The target is an RNA polymerase ECF-subfamily sigma factor from Lactobacillus: MRESEIIALFFARDEAALTSVQEDYGAYCSTIARNILADQEDVKECVNDTWLKAWETIPPNKPQSLLAYLGRITRNHAINMVRNQNRQKRAGNKYTVALDELGEAAAAADDNRELEGIGTSKLAEIINEFLEQLPKEKRIIFVRRYFYMDAVADIAASNGLTESSVKVSLMRMRRQLGRKLKEYRFI

The starting design is a 63-residue minibinder: MTEEDARDNLIIILAFLKFGFITKQDAKDIFDELIEEVDDQEVANSLIQEFADFLVEYEKSQQ

Backbone model:
């Protein structure tokens, strides 16, 4: 179903909106929550709360990207569940999260939102290629900052680095990725 | 920092906000860090205007 049709269902207060987002974005949002939350029941709770938050906020919000809107709600809620509700954080190699999340984002992408021939799936590929080519230490810093929203201070402490060094590393990595995205005429 | 380097940085801040990887507040904080490294005031003013314009359009998309 097109994103515009789903948004219209939300505005009509038609509960089919909830069924549609679960069908079209359930795998994507579940992947985000699973990468943050250790417990499967917490993952289910987070995803269900995402649908309810969307129901409460659409209307009046009218997101241009339902994918980005739902993903942001899920990620922020999963982080809050870990930090504020004392839920278990996922152990293991969370620093490969970009591959599976970006893969699910590509599968959920709406073709009508392509930018000059570069859709969400190509964007996901570019970011994954960039992350795979980074040295492990730099990839950990990038993923913690942008996919787990860890504070620069916490990243610095965990890696035996200064906050200034972490900020400089992130800035250089953003520059490198930005150059790569410009080659594909994104943004 | 050169203008090209700064714009390459900004593109990522904007893309990550649009794609939902960071919040608006995260984008503002990261943008403030970027601007601290831009020496040329004309470049900084241009980046500030571009970021502000993007945020206006982003807010409309969230309404």
């Amino acid at each position: 179903m097109r994103e515009s049709e789903i948004i219209a269902l939300f505005f009509a207060r038609d509960e089919a909106a909830l069924t549609s987002v679960q069908e079209d974005y359930g795998a994507y949002c579940s992947t985000i929550a699973r990468n943050i939350l250790a417990d499967q029941e917490d993952v289910k709770e987070c995803v269900n709360d995402t649908w309810l938050k969307a129901w409460e906020t659409i209307p009046p919000n009218k997101p241009q990207s339902l994918l980005a809107y739902l993903g942001r709600i899920t990620r922020n809620h999963a982080i809050n569940m870990v930090r504020n509700q004392n839920r278990q954080k996922r152990a293991g190699n969370k620093y490969t999260v970009a591959l599976d999340e970006l893969g699910e984002a590509a599968a959920a992408a709406d073709d009508n939102r392509e930018l000059e021939g570069i859709g969400t799936s190509k964007l996901a590929e570019i970011i994954n290629e960039f992350l795979e080519q980074l040295p492990k230490e730099k990839r950990i810093i990038f993923v913690r900052r942008y996919f787990y929203m860890d504070a620069v201070a916490d990243i610095a402490a965990s890696n035996g680095l200064t906050e200034s060094s972490v900020k400089v590393s992130l800035m250089r990595m953003r520059r490198q990725l930005g150059r790569k995205l410009k080659e594909y005429r994104f943004i | 920092m050169t203008e090209e380097d700064a714009r390459d940085n900004l593109i990522i801040i904007l893309a990550f906000l649009k794609f939902g990887f960071i919040t608006k507040q995260d984008a503002k904080d990261i943008f403030d860090e970027l601007i601290e490294e831009v020496d040329d005031q004309e470049v900084a003013n241009s980046l500030i205007q571009e970021f502000a314009d993007f945020l206006v359009e982003y807010e409309k998309s969230q309404q």

All structures and effects on binding described here are computed predictions, not measurements.

## Mutant 1: N9A/Y58Q

Binder N9, in helix 1, hydrogen bonds to target R174 and the backbone of M171, while Y58, in helix 3, has no consistent partner. N9A/Y58Q is predicted to give a looser binder than the starting design, which stays. The mutant cannot be placed reliably on the target. Losing the N9 hydrogen bonds is a plausible cause, though Y58Q may contribute.

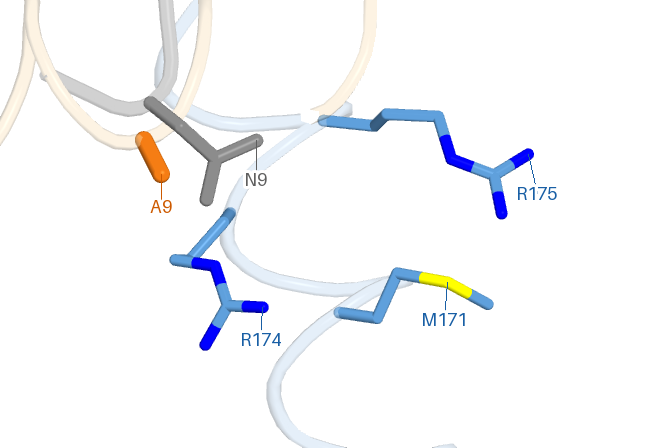
N9A beside target M171, R174 and R175, with the old side chain gray, the new one orange and target residues blue. Each close-up shows one of several predicted models, with close polar atoms joined by dashes; the description keeps to bonds found in a majority of the models.

## Mutant 2: A15V

Binder A15, further along helix 1, rests against target F186. Relative to the start, A15V makes the modelled interaction stronger, so it is carried forward. Valine reaches target L123, L181 and I187 as well as F186. Its extra methyl groups probably fill a hydrophobic hollow that alanine leaves partly empty.

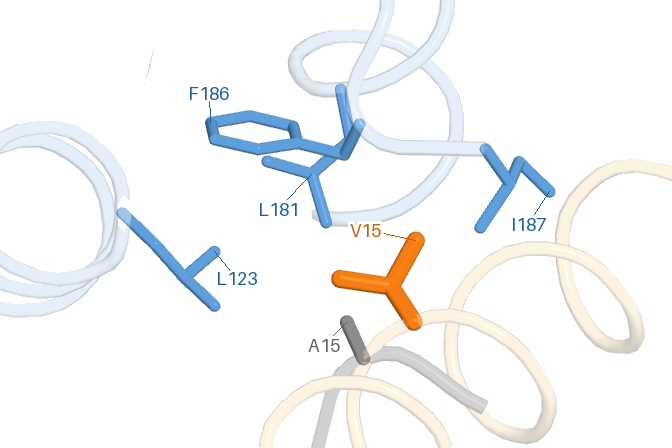
A15V with target L123, L181, F186 and I187.

## Mutant 3: E4D/N9W/E37F

Binder E4 grazes target K182, N9 hydrogen bonds to M171 and R174, and E37, in helix 2, lies against M171. In this binder, E4D/N9W/E37F sharply reduces predicted binding and is dropped. No dependable binding mode emerges. Tryptophan may be too bulky to replace a small amide here, but the three effects cannot be separated.

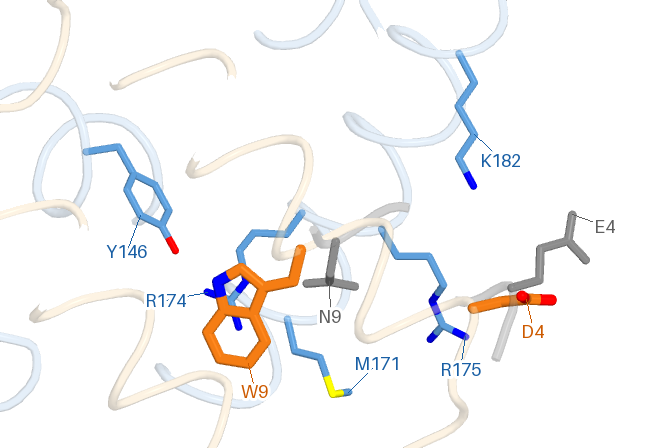
N9W and E4D with target Y146, M171, R174, R175 and K182.

## Mutant 4: I11L/Q62D

Binder I11, in helix 1, leans on target K182, and Q62, near the binder's C-terminus, brushes target P60, N61 and K62. The I11L/Q62D mutant is predicted to be a better binder than the best design so far, and both substitutions stay.

Leucine keeps target K182 and adds G178, L181 and I187, while D62 only skims target N61 and R72. The backbone of binder G20 also gains a hydrogen bond to target R75. Leucine branches further from the backbone than isoleucine, which seems to suit this patch, although Q62D may share the credit.

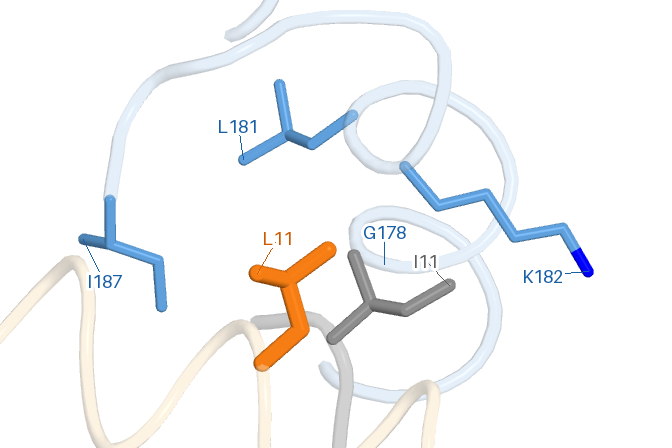
I11L with target G178, L181, K182 and I187.

## Mutant 5: N9E/F21Y

Binder N9 hydrogen bonds to target M171 and R174, and F21, in the loop after helix 1, contacts target R75, I127 and F147. N9E/F21Y is expected to make the binder looser than the best design so far, and is set aside.

E9 forms salt bridges with target R174 and R175, and Y21 touches L102, L123, I127 and F147. These gains may not repay the lost backbone hydrogen bond, or the packing that binder M1, E33 and Y58 give up.

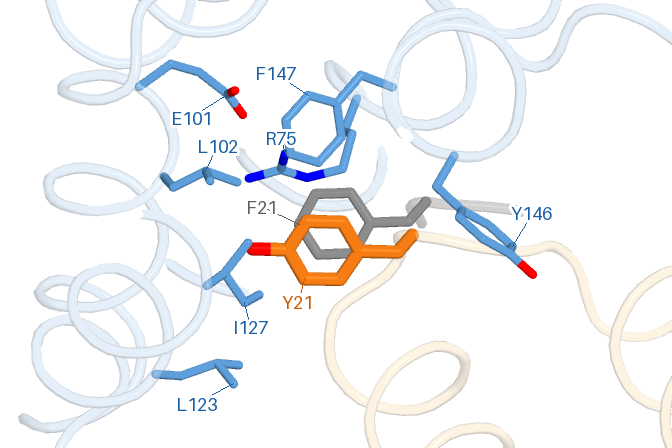
F21Y with target R75, L102, L123, I127 and F147.

## Mutant 6: D5Y/F16Q

In helix 1, binder D5 forms salt bridges with target R175 and R179, and F16 nestles among target I127, F142, Y146 and L177. Relative to the best design so far, D5Y/F16Q makes the computed interaction much weaker and is discarded. The complex is too uncertain to read new contacts from. Removing a paired charge and putting a polar amide in a hydrophobic pocket could each be costly.

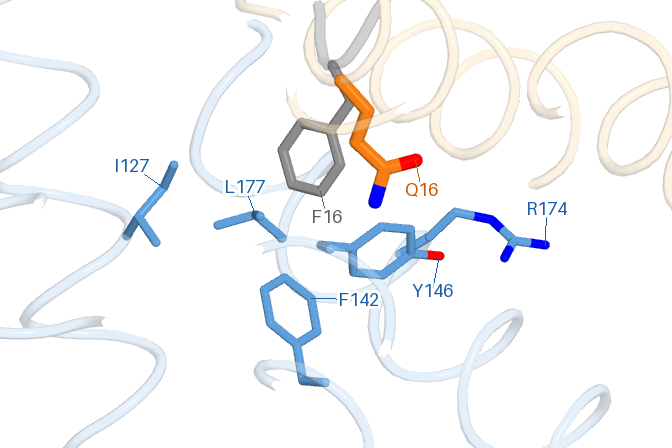
F16Q overlaid on the earlier design's pose, with target I127, F142, Y146, R174 and L177.

## Mutant 7: F16S/F21P/I30V

Binder F16 occupies that same pocket, F21 contacts target R75, I127 and F147, and I30, in helix 2, touches target R174. Here F16S/F21P/I30V greatly reduces modelled binding and is not kept. The binder's placement is unresolved. Removing two aromatic rings likely strips away much of the buried surface, and proline may also distort the loop.

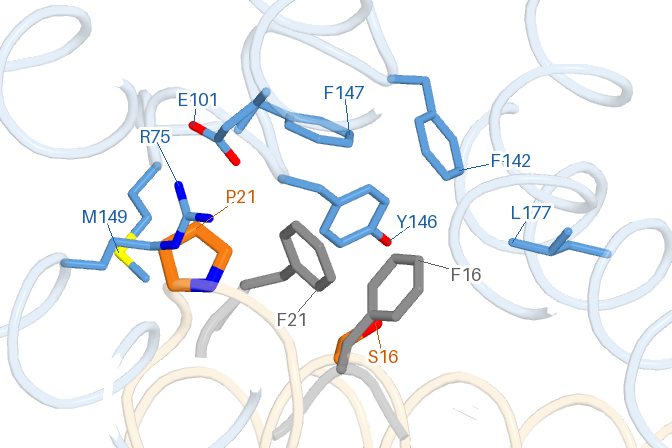
F21P and F16S overlaid on the earlier design's pose, with target R75, F142, Y146, F147 and L177.

## Mutant 8: D8T/V15L/L17D

Along helix 1, binder D8 pairs with target R179 and K182, V15 sits against L123, L181 and I187, and L17 grazes R72. The D8T/V15L/L17D mutant is predicted to be a far worse binder than the best design so far, and is dropped.

T8 touches only target G178, with no salt bridges, and D17 remains marginal. L15 contacts target L123 and F186, while binder L11 and I12 both lose target L181. Leucine may be too large here and push its neighbours away, though the lost charge could matter as much.

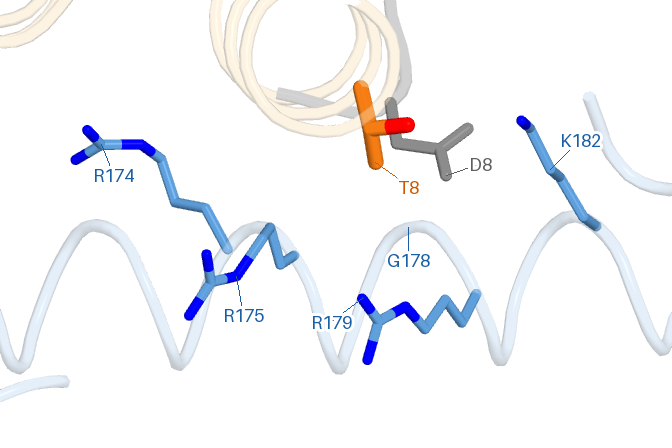
D8T with target R174, R175, G178, R179 and K182.

## Mutant 9: D26E/L47V/Y58F

Binder D26, in helix 2, forms a salt bridge with target R145. In helix 3, L47 has no regular partner and Y58 lies against target R72. D26E/L47V/Y58F is predicted to loosen binding, so the best design so far stands.

E26 meets target M149 without the salt bridge, F58 just brushes target Q64, and V47 stays off the interface. The lost charge pair or the lost packing could explain the decline.

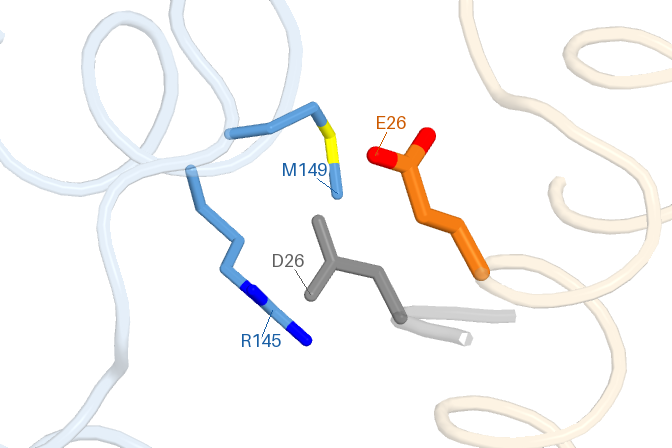
D26E with target R145 and M149.

## Mutant 10: N9E

Binder N9, with its hydrogen bonds to target R174 and the M171 backbone, now changes alone. Relative to the best design so far, N9E makes the predicted interaction weaker and is not adopted.

Glutamate again pairs with target R174 and R175, but unlike asparagine it cannot donate a hydrogen bond to a backbone carbonyl. In this pose, that bond is apparently worth more than the added charge.

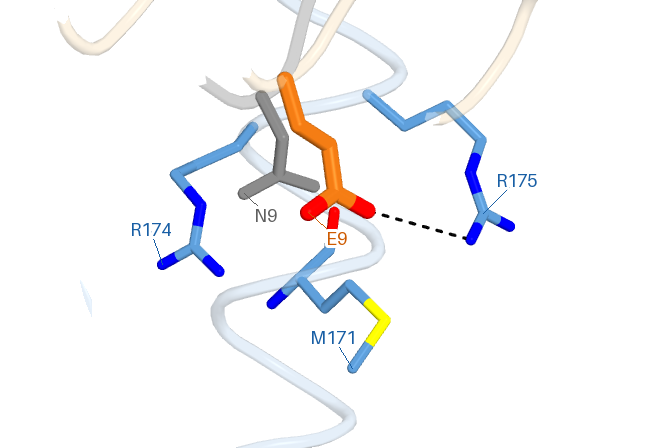
N9E with target M171, R174 and R175.

## Mutant 11: M1E

The binder's N-terminal M1 rests on target M171. In this binder, M1E reduces computed binding, so methionine stays. Glutamate only skims target M171 and R175 and forms no salt bridge. It probably gives up a useful nonpolar contact for little in return.

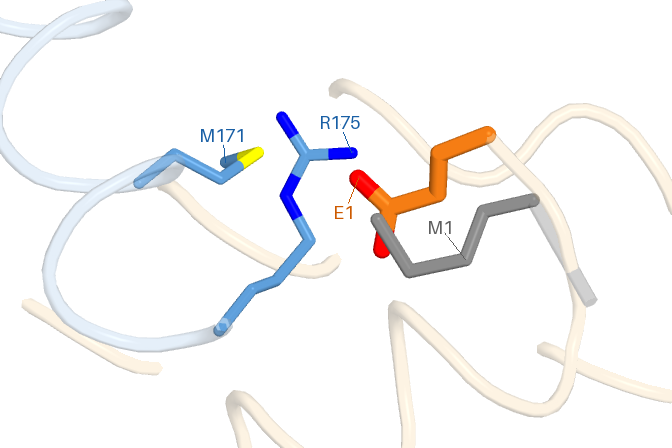
M1E with target M171 and R175.

## Mutant 12: M1I/G20E

Binder M1 contacts target M171, and the backbone of loop residue G20 hydrogen bonds to target R75. The M1I/G20E mutant is modelled as a much worse binder than the best design so far, and is discarded.

I1 hardly reaches target M171. E20 lies against target A68 and forms a salt bridge with R72, but the backbone hydrogen bond is gone. The loop may need a conformation that glycine adopts easily, although M1I could also be responsible.

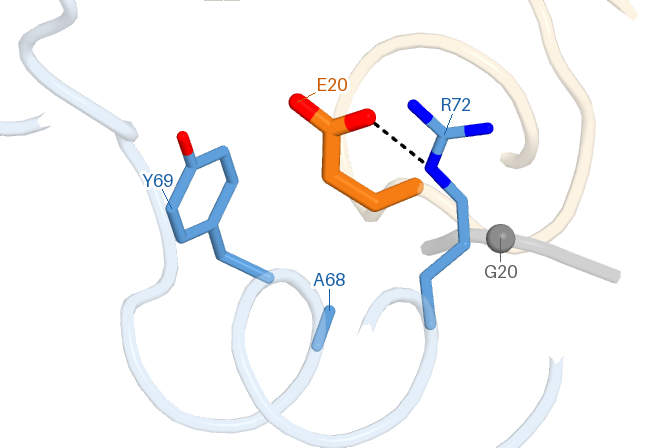
G20E with target A68, Y69 and R72.

## Mutant 13: N9E/F21Y/I30L

Binder N9 bonds to target M171 and R174, F21 contacts R75, I127 and F147, and I30 touches R174. N9E/F21Y/I30L is predicted to make the binder tighter than the best design so far, and all three are carried forward.

The binder shifts on the target. L30 now lies against target Y146 and M149, E9 hydrogen bonds to Y146 and pairs with R174, and Y21 covers L123, I127 and F147. Only I30L separates this from mutant 5, so it makes the difference in this combination, perhaps by favoring a pose that gives glutamate a hydrogen bond donor. Whether it would help alone is unknown.

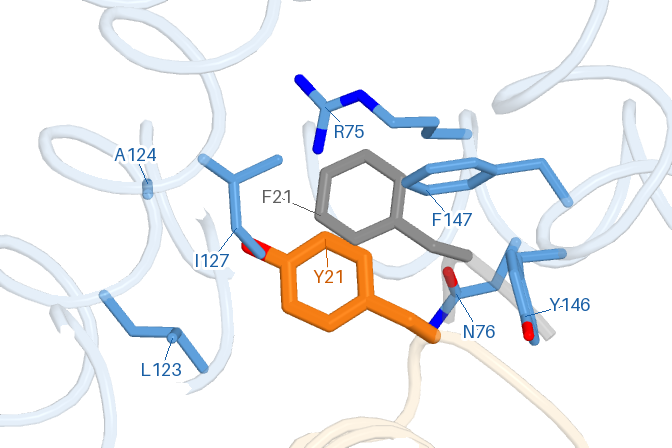
F21Y with target R75, L123, I127, Y146 and F147.

## Mutant 14: V15A/D26E

Binder V15 contacts target L123, L181, F186 and I187, while D26 now pairs with target R83 and touches M149. Relative to the best design so far, V15A/D26E makes the modelled interaction far weaker, and neither is kept.

The pose moves, A15 loses target I187, and E26 loses the salt bridge. An underfilled hollow would agree with mutant 2, but D26E may add to the cost.

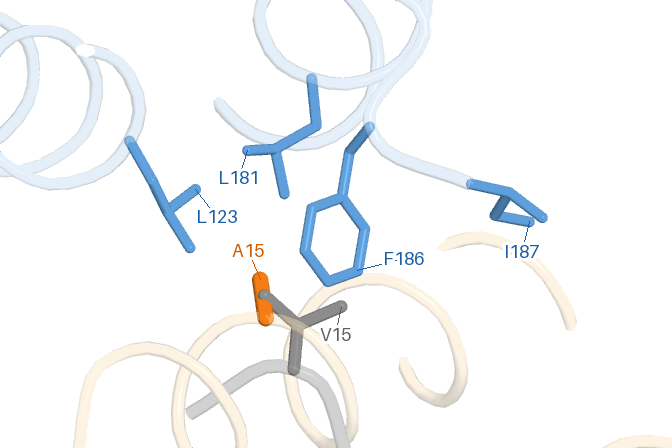
V15A with target L123, L181, F186 and I187.

## Mutant 15: L30Y

Binder L30 sits against target Y146 and M149. In this binder, L30Y strongly reduces predicted binding, so leucine remains.

Tyrosine contacts target R145 and Y146 and hydrogen bonds to the R145 backbone, but it leaves M149, and binder E9 loses its hold on target Y146. The larger ring likely disrupts a neighbouring interaction worth more than its own new bond.

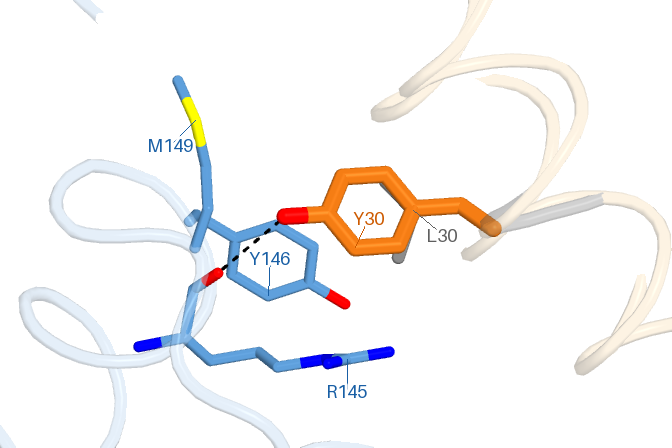
L30Y with target R145, Y146 and M149, the old binder overlaid on the new pose.

## Mutant 16: D5E/D8E/D26E

Binder D5, D8 and D26 form salt bridges with target R174, K182 and R83, respectively. The D5E/D8E/D26E mutant is computed to be a far worse binder than the best design so far, and is dropped.

E8 pairs with target R179 and K182, but E5 has no lasting contact and E26 merely grazes R145. The binder shifts, and its E9 parts from target Y146. The charges are unchanged, so side chain length is the likely problem, at one position or several.

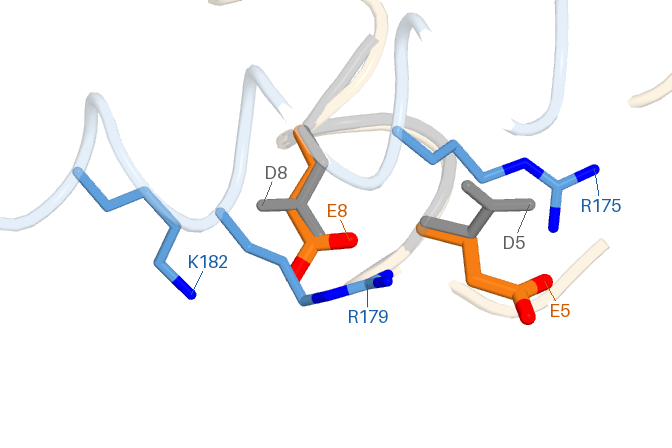
D8E and D5E with target R175, R179 and K182, the old binder overlaid on the new pose.

## Mutant 17: L14M/L34A

Binder L14, in helix 1, touches target I187, and L34, in helix 2, has no consistent target contact. L14M/L34A is expected to make the binder tighter than the best design so far, and both are kept.

M14 still touches target I187, A34 stays off the interface, and binder E9 loses its salt bridge to target R174. The contacts do not explain this gain.

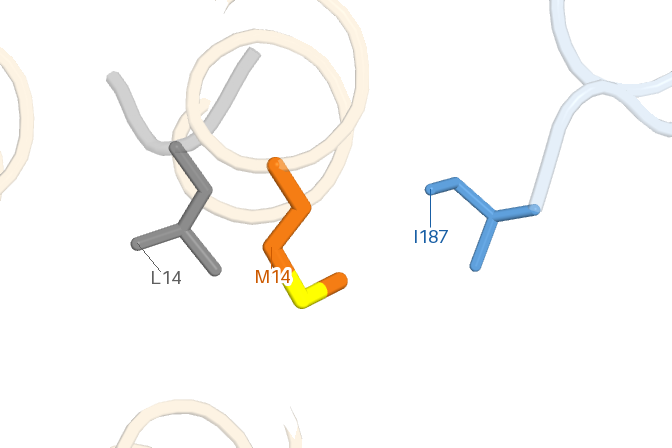
L14M with target I187.

## Mutant 18: M1L/E9F

Binder M1 now only brushes target R174, while E9 lies against target Y146 and R174 and hydrogen bonds to the tyrosine. Relative to the best design so far, M1L/E9F makes the predicted interaction weaker and is not retained.

F9 keeps both neighbours but cannot make the hydrogen bond, a plausible reason for the loss. L1 remains peripheral, though its effect is not isolated.

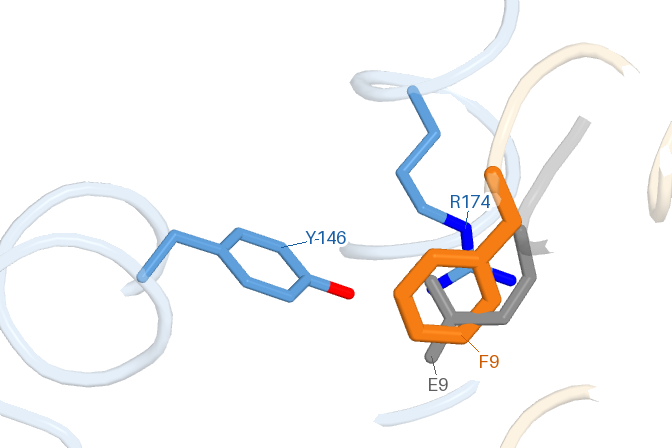
E9F with target Y146 and R174.

## The best design and what the target wants

The best design overall is mutant 17, which carries N9E/I11L/L14M/A15V/F21Y/I30L/L34A/Q62D. It has a confidently modelled interface and is predicted to bind far better than the start.

Its sequence is: MTEEDARDELLIIMVFLKFGYITKQDAKDLFDEAIEEVDDQEVANSLIQEFADFLVEYEKSDQ

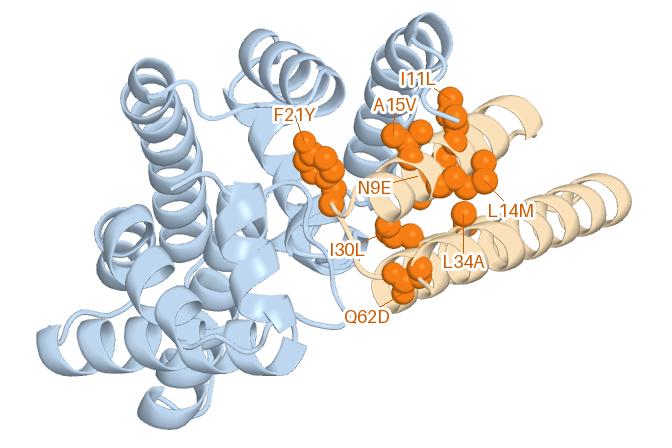
The whole final complex, with the target pale blue, the binder pale orange and side chains that differ from the start as orange spheres.

The predictions favor a binder whose first helix presents a closely fitted hydrophobic face. Binder L11 and V15 cover the patch around target L181 and I187, I12 meets target Y146 and L177, and F16 sits among target I127, F142, F147 and L177. Binder F19 and Y21 extend this surface over target L123. Valine at binder position 15 has the most direct support. At position 30, leucine is favored alongside E9 and Y21, where it packs against target Y146 and M149.

Around this core, the favored designs place acidic side chains opposite basic ones: binder E4, D5 and D8 face target R174, R175 and K182, and binder D26, E33 and E37 pair with target R72, R145 and K167. Binder position 9 appears to need a hydrogen bond suited to the pose, from asparagine to the target M171 backbone or, after the shift, between glutamate and target Y146.

The predictions argue against tyrosine at binder position 30. Less directly, because these came with other substitutions, they also disfavor polar replacements for F16, replacing G20, alanine or aromatics at position 9, and lengthening the interface aspartates to glutamate. A new salt bridge or hydrogen bond often fails to improve predicted binding when it displaces an existing contact.